# Nanobody mutations against a Bacteroidota Zn-ribbon RNA-binding protein

This site asks a binder to cover hydrophobic side chains while accommodating the charges around them. The target, an RNA-binding protein containing a Zn ribbon from Bacteroidota, presents helices on which methionine, valine and leucine lie beside both acidic and basic residues. Nothing here is measured in a lab: the structures and every effect are computed predictions.

Target sequence: MFKKSNEQTMKEAIDLLLETYRIKDKYNEVNIVQSWADIMGPMVANRTSEIFIRNKKLFVRLDSAALRHELTRAKEKIVEVVNDKAGTKVIEEVVFL

Starting nanobody (VHH): EVQLVESGGGLVQPGGSLTLSCAASGSPIVLYDMAWYRQAPGKKRELVAGITTLGSTKYMDSVKGRFTISRDNAKNSVYLQMNSLRAEDTAVYYCAAIFYGRSSPPPTYWGQGTLVTVSS

Computed backbone of the complex, before any changes:
Amino acid sequence: MFKKSNEQTMKEAIDLLLETYRIKDKYNEVNIVQSWADIMGPMVANRTSEIFIRNKKLFVRLDSAALRHELTRAKEKIVEVVNDKAGTKVIEEVVFL
Amino acid sequence: EVQLVESGGGLVQPGGSLTLSCAASGSPIVLYDMAWYRQAPGKKRELVAGITTLGSTKYMDSVKGRFTISRDNAKNSVYLQMNSLRAEDTAVYYCAAIFYGRSSPPPTYWGQGTLVTVSS
Repeated sequence: MFKKSNEQTMKEAIDLLLETYRIKDKYNEVNIVQSWADIMGPMVANRTSEIFIRNKKLFVRLDSAALRHELTRAKEKIVEVVNDKAGTKVIEEVVFL
Repeated sequence: EVQLVESGGGLVQPGGSLTLSCAASGSPIVLYDMAWYRQAPGKKRELVAGITTLGSTKYMDSVKGRFTISRDNAKNSVYLQMNSLRAEDTAVYYCAAIFYGRSSPPPTYWGQGTLVTVSS
């Protein structure tokens, strides 16, 4: 087994630290997606056909134009409610597909 | 277009308790600050209790310690627990939903009311 250079060892340590942060971020995102019905209620959840988080944005597809109009007017409130449920700032913005 | 229906009113003796319910439809209440108002005969409608979207509560002075407002976003409902009722609590109680968008004043939606009578 060959010993790695100090530069390679430092890079590996930095990469591990970055991966640890990515795993924690991904865990929080999965929890919010799984909790959508509890957060927003069945009226919203039953009309949600797609939901995911990417780059601190919550993407939501709704199959009701009327509901989408209502939630669009309340994007800032949705960010507050989602982050409050998560206990941390998981998202900065809501995007309706 | 949120629609609100109150229930749970009735006749109760002084010192008694009553739970009012407000069932919402047409819109998810997670987006609304919710409140209970009351109007006694010959008097103006007055705020009794309010609860924000995040759960912060506010009460008129005369009901503090006796009344408790709560919300259940999963059931799309709001409640008012009324304890130690007094004759002066006799009124029609109304549920209200206040949409806190950028509008000023914010749109407010009302139920039809439920009568509470406190009498021996």

Numbering is sequential along each chain rather than by an antibody scheme. Every mutation is in the nanobody, and each design is built from and compared with the template, the best design so far.

At the start, CDR1 Ser27 hydrogen-bonds to target Glu70, while nanobody Pro28, Val30 and Leu31 cover nonpolar surface. In CDR2, Thr53 meets target Lys77, and Leu54 meets target Val81 and Asp84. CDR3 Phe99 lies against target Arg73 and Ala74.

## Design 1: p.Leu31Phe + p.Phe99Met

This pair is predicted to bind more weakly, so the starting nanobody remains the template. A ring may fit poorly where Leu31 meets target Leu71 and Ala74, and methionine lacks the flat face that Phe99 offers target Arg73. No reliable pose is available to check either idea.

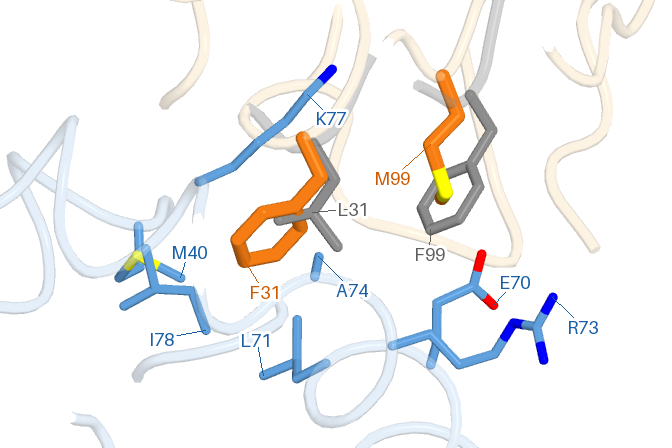
Close-up of p.Leu31Phe + p.Phe99Met, with old side chains gray, new ones orange and target residues, including Leu71, Arg73 and Ala74, blue. Dashes in these pictures mark polar contacts in a single prediction; the text goes by what most predictions agree on, which may be fewer bonds.

## Design 2: p.Ser27Asp + p.Leu31Arg + p.Phe99Leu + p.Pro107Gly

Predicted binding weakens, and the pose is uncertain. Arg31 brings charge to a nonpolar contact, while Asp27 may repel target Glu70. Position 99 also loses its ring, whereas CDR3 Pro107 has no stable contact to lose.

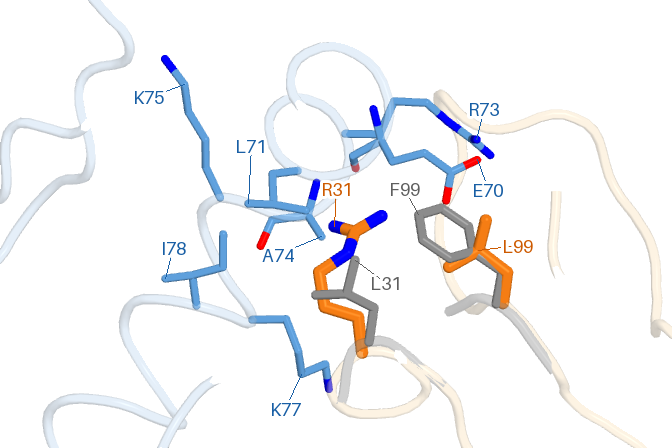
Mutations p.Leu31Arg + p.Phe99Leu, overlaid on the template's pose near target Leu71, Arg73 and Ala74.

## Design 3: p.Ser27Gly + p.Leu31Phe + p.Phe99Arg + p.Arg102His

The nanobody is expected to bind more weakly and cannot be placed reliably. Gly27 has no hydroxyl for target Glu70, and Arg99 would face a like charge in target Arg73. CDR3 Arg102 only grazes target Glu76, so its replacement may matter less.

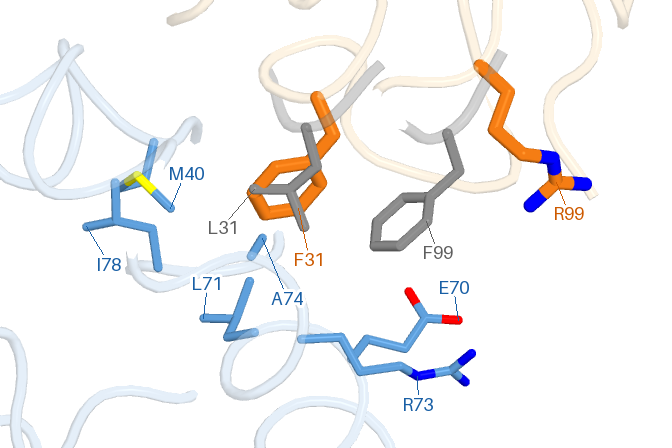
Mutations p.Leu31Phe + p.Phe99Arg beside target Leu71, Arg73 and Ala74.

## Design 4: p.Ser27Asp + p.Leu31Phe

Weaker binding is predicted, with no dependable geometry. Either an acid beside target Glu70 or extra bulk against target Leu71 and Ala74 could be responsible.

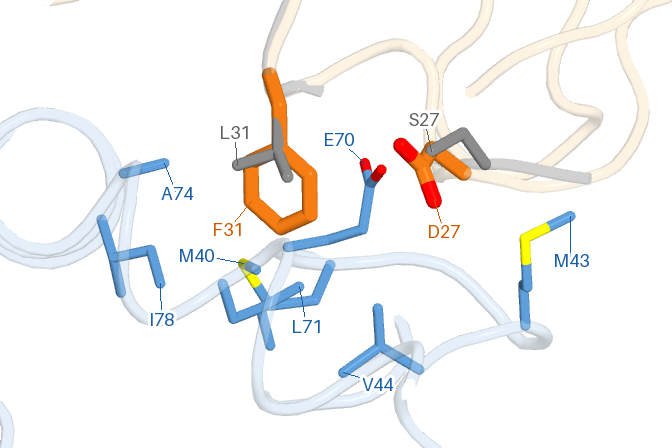
Mutations p.Ser27Asp + p.Leu31Phe, superimposed on the template's pose with target Glu70, Leu71 and Ala74.

## Design 5: p.Ser27Lys + p.Leu31Glu

This design is predicted to bind more weakly. Lys27 could in principle pair with target Glu70, but no trustworthy pose shows it. Glu31 would probably pay a penalty for shedding water against target Leu71 and Ala74.

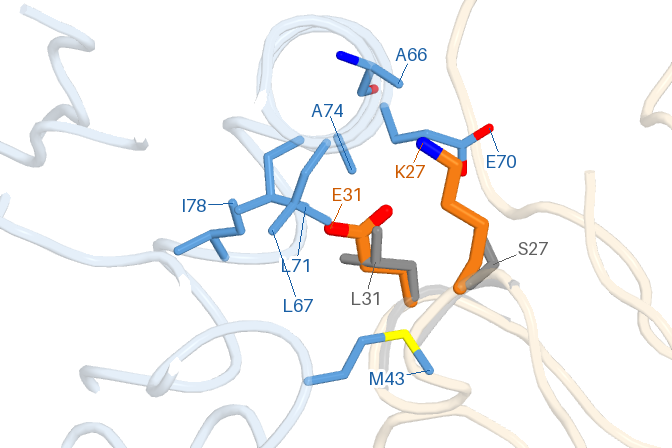
Mutations p.Ser27Lys + p.Leu31Glu, placed on the template's pose near target Glu70, Leu71 and Ala74.

## Design 6: p.Val30Met + p.Thr53Trp

Modelled binding is weaker. Val30 normally rests against target Met40 and Val81, and Thr53 against target Lys77. Both replacements are larger and unbranched at the beta carbon, so crowding is plausible, although the complex is unresolved.

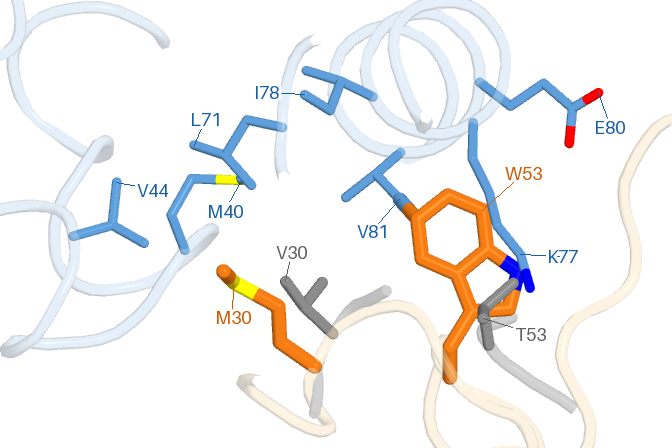
Mutations p.Val30Met + p.Thr53Trp with target Met40, Lys77 and Val81.

## Design 7: p.Thr53Ser + p.Leu54Gly + p.Phe99Trp + p.Arg102Ile

Together these mutations lower predicted affinity and leave the docking unclear. Gly54 removes the side chain covering target Val81 and Asp84, and Trp99 needs more room beside target Arg73. The effects of Ser53 and Ile102 cannot be separated from these.

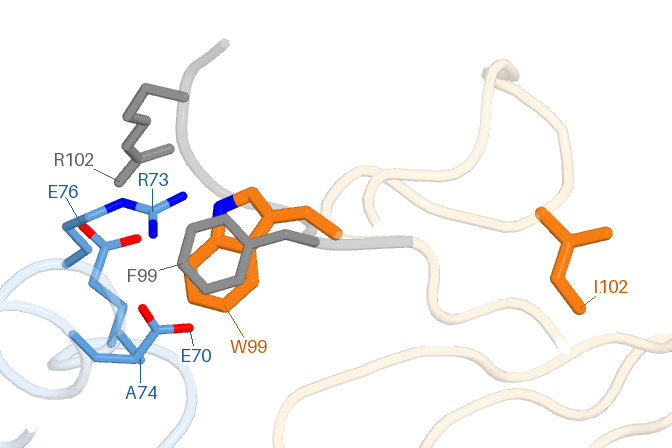
Mutations p.Phe99Trp + p.Arg102Ile near target Arg73, Ala74 and Glu76.

## Design 8: p.Ser27Asp + p.Arg102Glu

The prediction is for weaker binding. In the template's arrangement, Asp27 would face target Glu70 and Glu102 would approach target Glu76. Repulsion is a reasonable inference, though the new pose is uncertain.

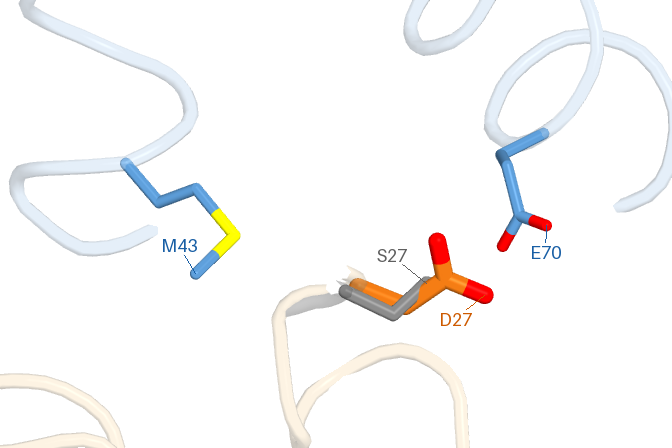
Mutation p.Ser27Asp, overlaid on the template's pose beside target Met43 and Glu70.

## Design 9: p.Pro28Ser + p.Thr53Tyr

This variant is computed to bind more weakly, without a settled orientation. Pro28 covers target Met43, Val44 and Leu67, so serine may sacrifice both nonpolar contact and loop rigidity. Tyr53 may also crowd target Lys77.

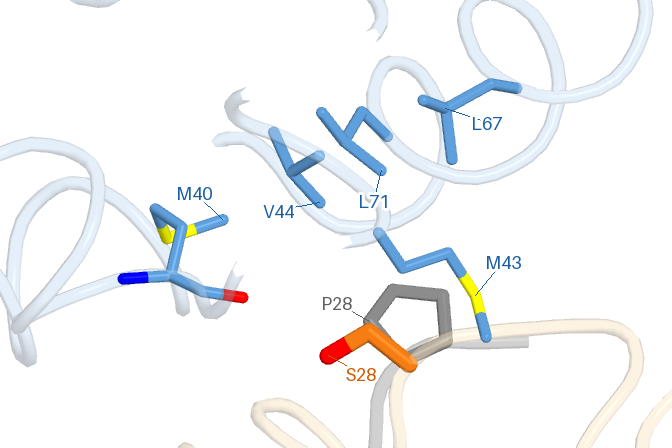
Mutation p.Pro28Ser, set on the template's pose with target Met43, Val44 and Leu67.

## Design 10: p.Ser27Tyr + p.Leu54Phe

Predicted affinity falls, and the new contacts cannot be assigned. Tyrosine probably holds its hydroxyl too far out to reproduce the bond to target Glu70. Phe54 may fit target Val81 and Asp84 less well than leucine does.

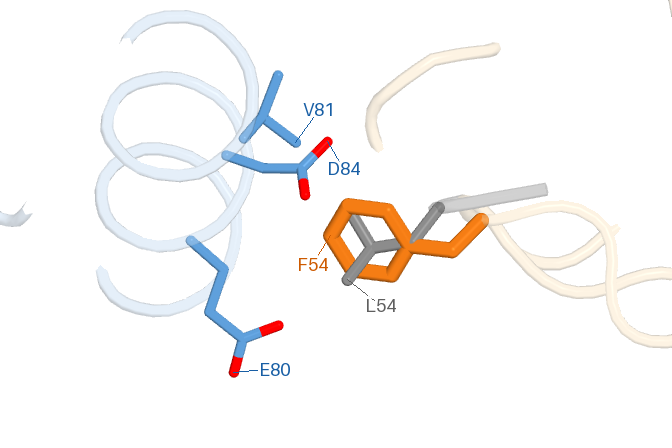
Mutation p.Leu54Phe beside target Glu80, Val81 and Asp84.

## Design 11: p.Pro28Tyr + p.Val30Trp + p.Leu54Tyr + p.Phe99Ser

This combination is predicted to bind more weakly, leaving the template unchanged. Large rings replace aliphatic side chains at target Val44, Met40 and Val81, while Ser99 removes the ring beside target Arg73. Poor shape matching is likely, but no firm pose confirms it.

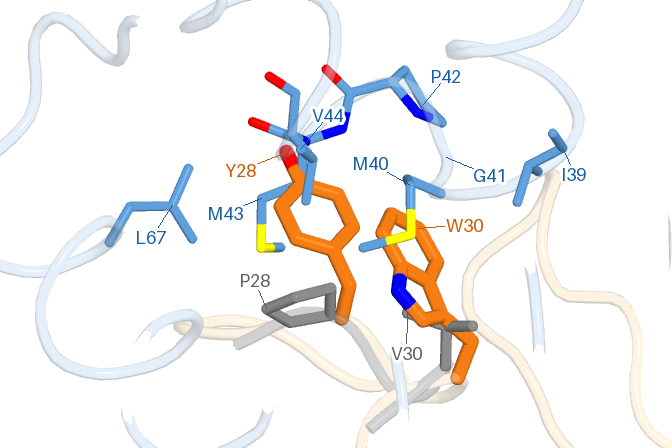
Mutations p.Pro28Tyr + p.Val30Trp, overlaid on the template's pose near target Met40, Met43 and Val44.

## Design 12: p.Tyr100Arg + p.Pro107Glu

This design is predicted to bind far more tightly and becomes the template. Where Pro107 makes no lasting contact, Glu107 forms a salt bridge with target Arg73. That charge pairing is the likeliest explanation. CDR3 position 100 has no stable target contact before or after, but Arg100 could contribute through loop shape.

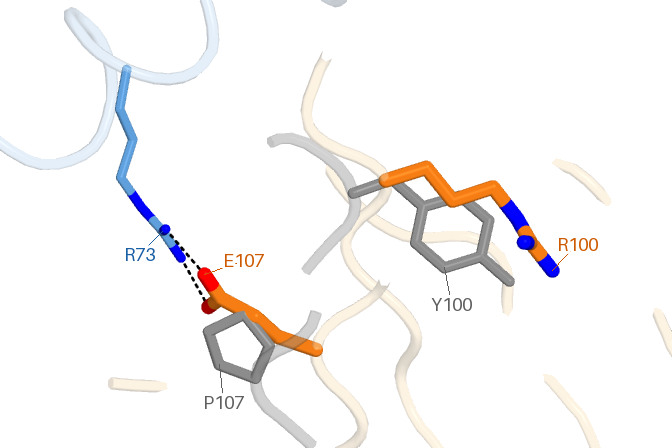
Mutations p.Tyr100Arg + p.Pro107Glu with target Arg73.

## Design 13: p.Ser27Lys + p.Pro28Ala + p.Thr53Ser + p.Phe99His

Much weaker binding is predicted, and the mutations are dropped. They alter the hydrogen bond to target Glu70 and the packing at target Val44, Lys77, Arg73 and Ala74 all at once. With the pose undetermined, no single mutation can be blamed.

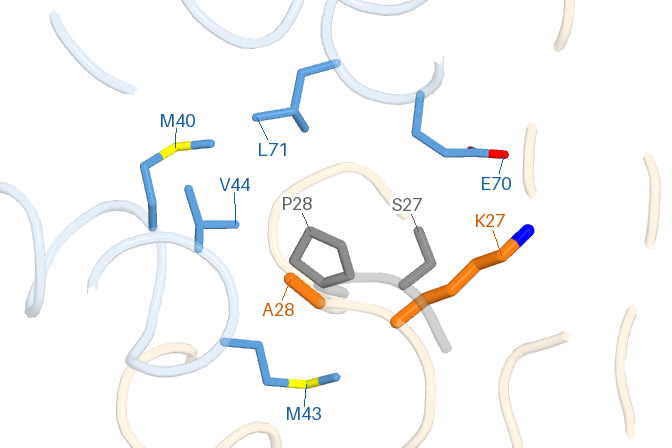
Mutations p.Ser27Lys + p.Pro28Ala near target Met43, Val44 and Glu70.

## Design 14: p.Gly26Ala + p.Thr53Ser

Predicted binding tightens, and both mutations enter the template. Ser53 keeps threonine's contact with target Lys77 and adds a hydrogen bond, perhaps because its hydroxyl turns more freely without the neighboring methyl. CDR1 Ala26, like glycine, only brushes target Met43. The contacts point toward Ser53, although it is not tested alone.

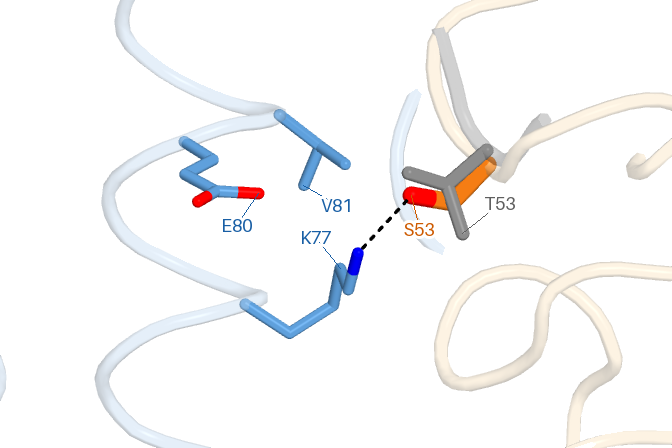
Mutation p.Thr53Ser beside target Lys77, Glu80 and Val81.

## Design 15: p.Ser27Phe + p.Leu31Tyr + p.Phe99Tyr + p.Glu107Gln

The nanobody is expected to bind far more weakly, so the template stands. Neutral Gln107 cannot keep the salt bridge to target Arg73, nor Phe27 the side-chain hydrogen bond to target Glu70. The tyrosines may also crowd target Ala74, though their placement is unreliable.

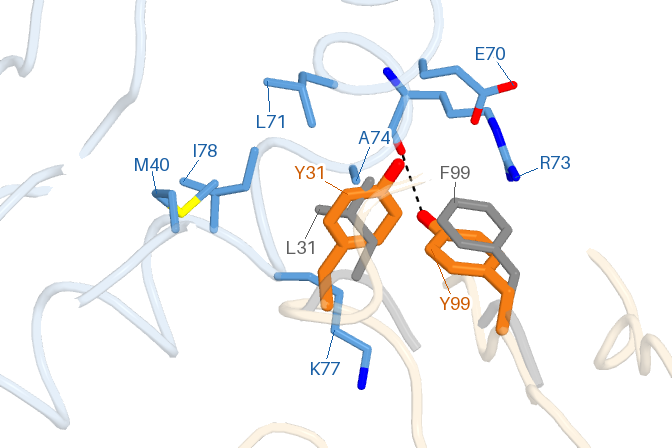
Mutations p.Leu31Tyr + p.Phe99Tyr with target Leu71, Arg73 and Ala74.

## Design 16: p.Leu31Asp + p.Ser53Tyr + p.Leu54Trp + p.Phe99Tyr

Computed affinity drops sharply, and nothing is carried forward. Asp31 would put a charge against target Ala74, which Tyr99 also borders. The CDR2 rings may disrupt the bond to target Lys77 and the fit along target Glu80, Val81 and Asp84. No clear pose distinguishes these possibilities.

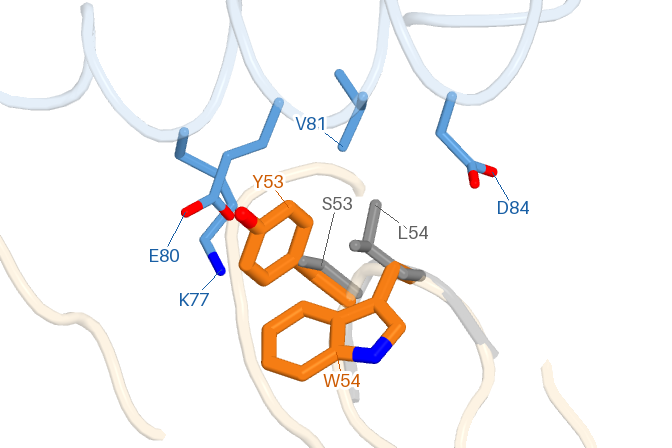
Mutations p.Ser53Tyr + p.Leu54Trp, superimposed on the template's pose near target Lys77, Val81 and Asp84.

## Design 17: p.Ser27Val + p.Val30Ile + p.Tyr32Gln + p.Phe99Tyr

This design is predicted to bind far more weakly and is set aside. Val27 touches target Glu70 but loses the hydrogen bond. CDR1 Gln32 gives up tyrosine's light contact with target Glu70 and Arg73, and Tyr99 keeps target Arg73 but loses Ala74.

Ile30 still meets target Met40 and Val81, and nanobody Leu31 gains contact with target Met40, Lys77 and Ile78. The added packing apparently does not offset the losses.

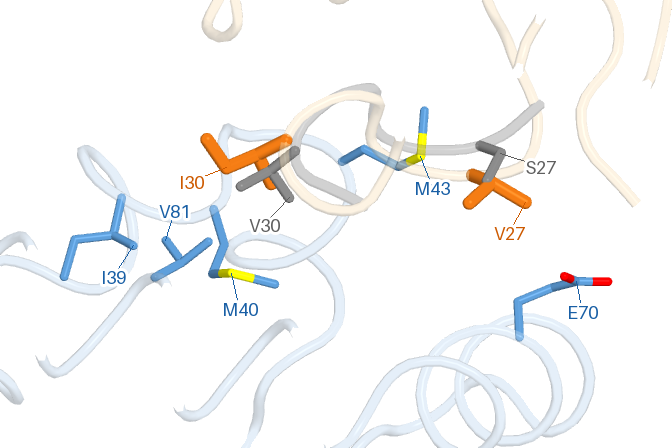
Mutations p.Ser27Val + p.Val30Ile beside target Met40, Glu70 and Val81.

## Design 18: p.Ala26Gly + p.Leu54Arg + p.Gly101Thr + p.Arg102Ser

Tighter binding is predicted, making this the template. Arg54 trades leucine's packing against target Glu80 and Val81 for a salt bridge with target Asp84, which it still lies against. Where Arg102 simply rests on target Glu76, Ser102 makes backbone and side-chain hydrogen bonds. Thr101 now skims that glutamate, and the restored Gly26 lightly touches target Met43 and Glu70.

Elsewhere, nanobody Leu31 gains contact with target Lys77 and Ile78, and nanobody Tyr109 hydrogen-bonds to target Arg73. Ser53 loses its packing against target Lys77 but keeps the hydrogen bond. The new polar pairings plausibly share the credit.

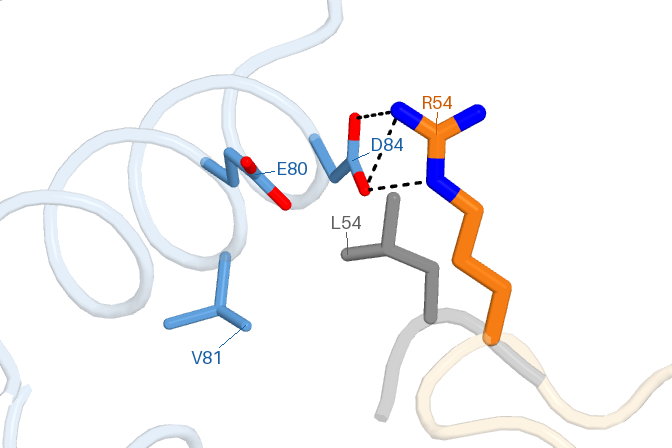
Mutation p.Leu54Arg with target Glu80, Val81 and Asp84.

## The resulting nanobody

Design 18 is the best overall and is predicted to bind far more tightly than the start, with a confidently modelled interface. It carries p.Thr53Ser + p.Leu54Arg + p.Tyr100Arg + p.Gly101Thr + p.Arg102Ser + p.Pro107Glu.

Final sequence: EVQLVESGGGLVQPGGSLTLSCAASGSPIVLYDMAWYRQAPGKKRELVAGITSRGSTKYMDSVKGRFTISRDNAKNSVYLQMNSLRAEDTAVYYCAAIFRTSSSPPETYWGQGTLVTVSS

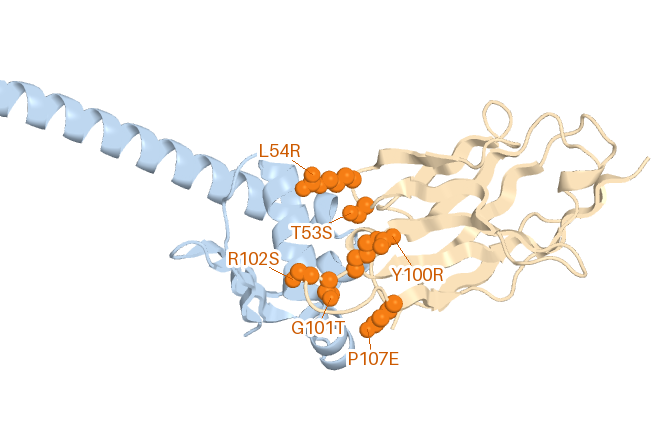
The whole final complex, with the target pale blue, the nanobody pale orange and side chains that differ from the start as orange spheres.

## What this target wants from a binder

The predictions favor a compact nonpolar core: nanobody Pro28 against target Val44 and Leu71, Val30 against Met40 and Val81, Leu31 against Met40, Lys77 and Ile78, and Phe99 against Arg73 and Ala74.

Around it, they favor partners for the target's charges. An acid at nanobody position 107 and the Tyr109 hydroxyl suit target Arg73, while arginine at 54 suits target Asp84. Small hydroxyl side chains at 27, 53 and 102 bond to target Glu70, Lys77 and Glu76, respectively. Nanobody Glu1 and Tyr32 also hydrogen-bond to target Glu70, the former through a backbone contact.

Predicted binding is weaker in designs that replace nanobody Ser27, Pro28 or Phe99, enlarge Val30, put a charge or ring at 31, or put rings at 53 or 54. Because these mutations always come in combination, they are patterns to avoid rather than individually established penalties.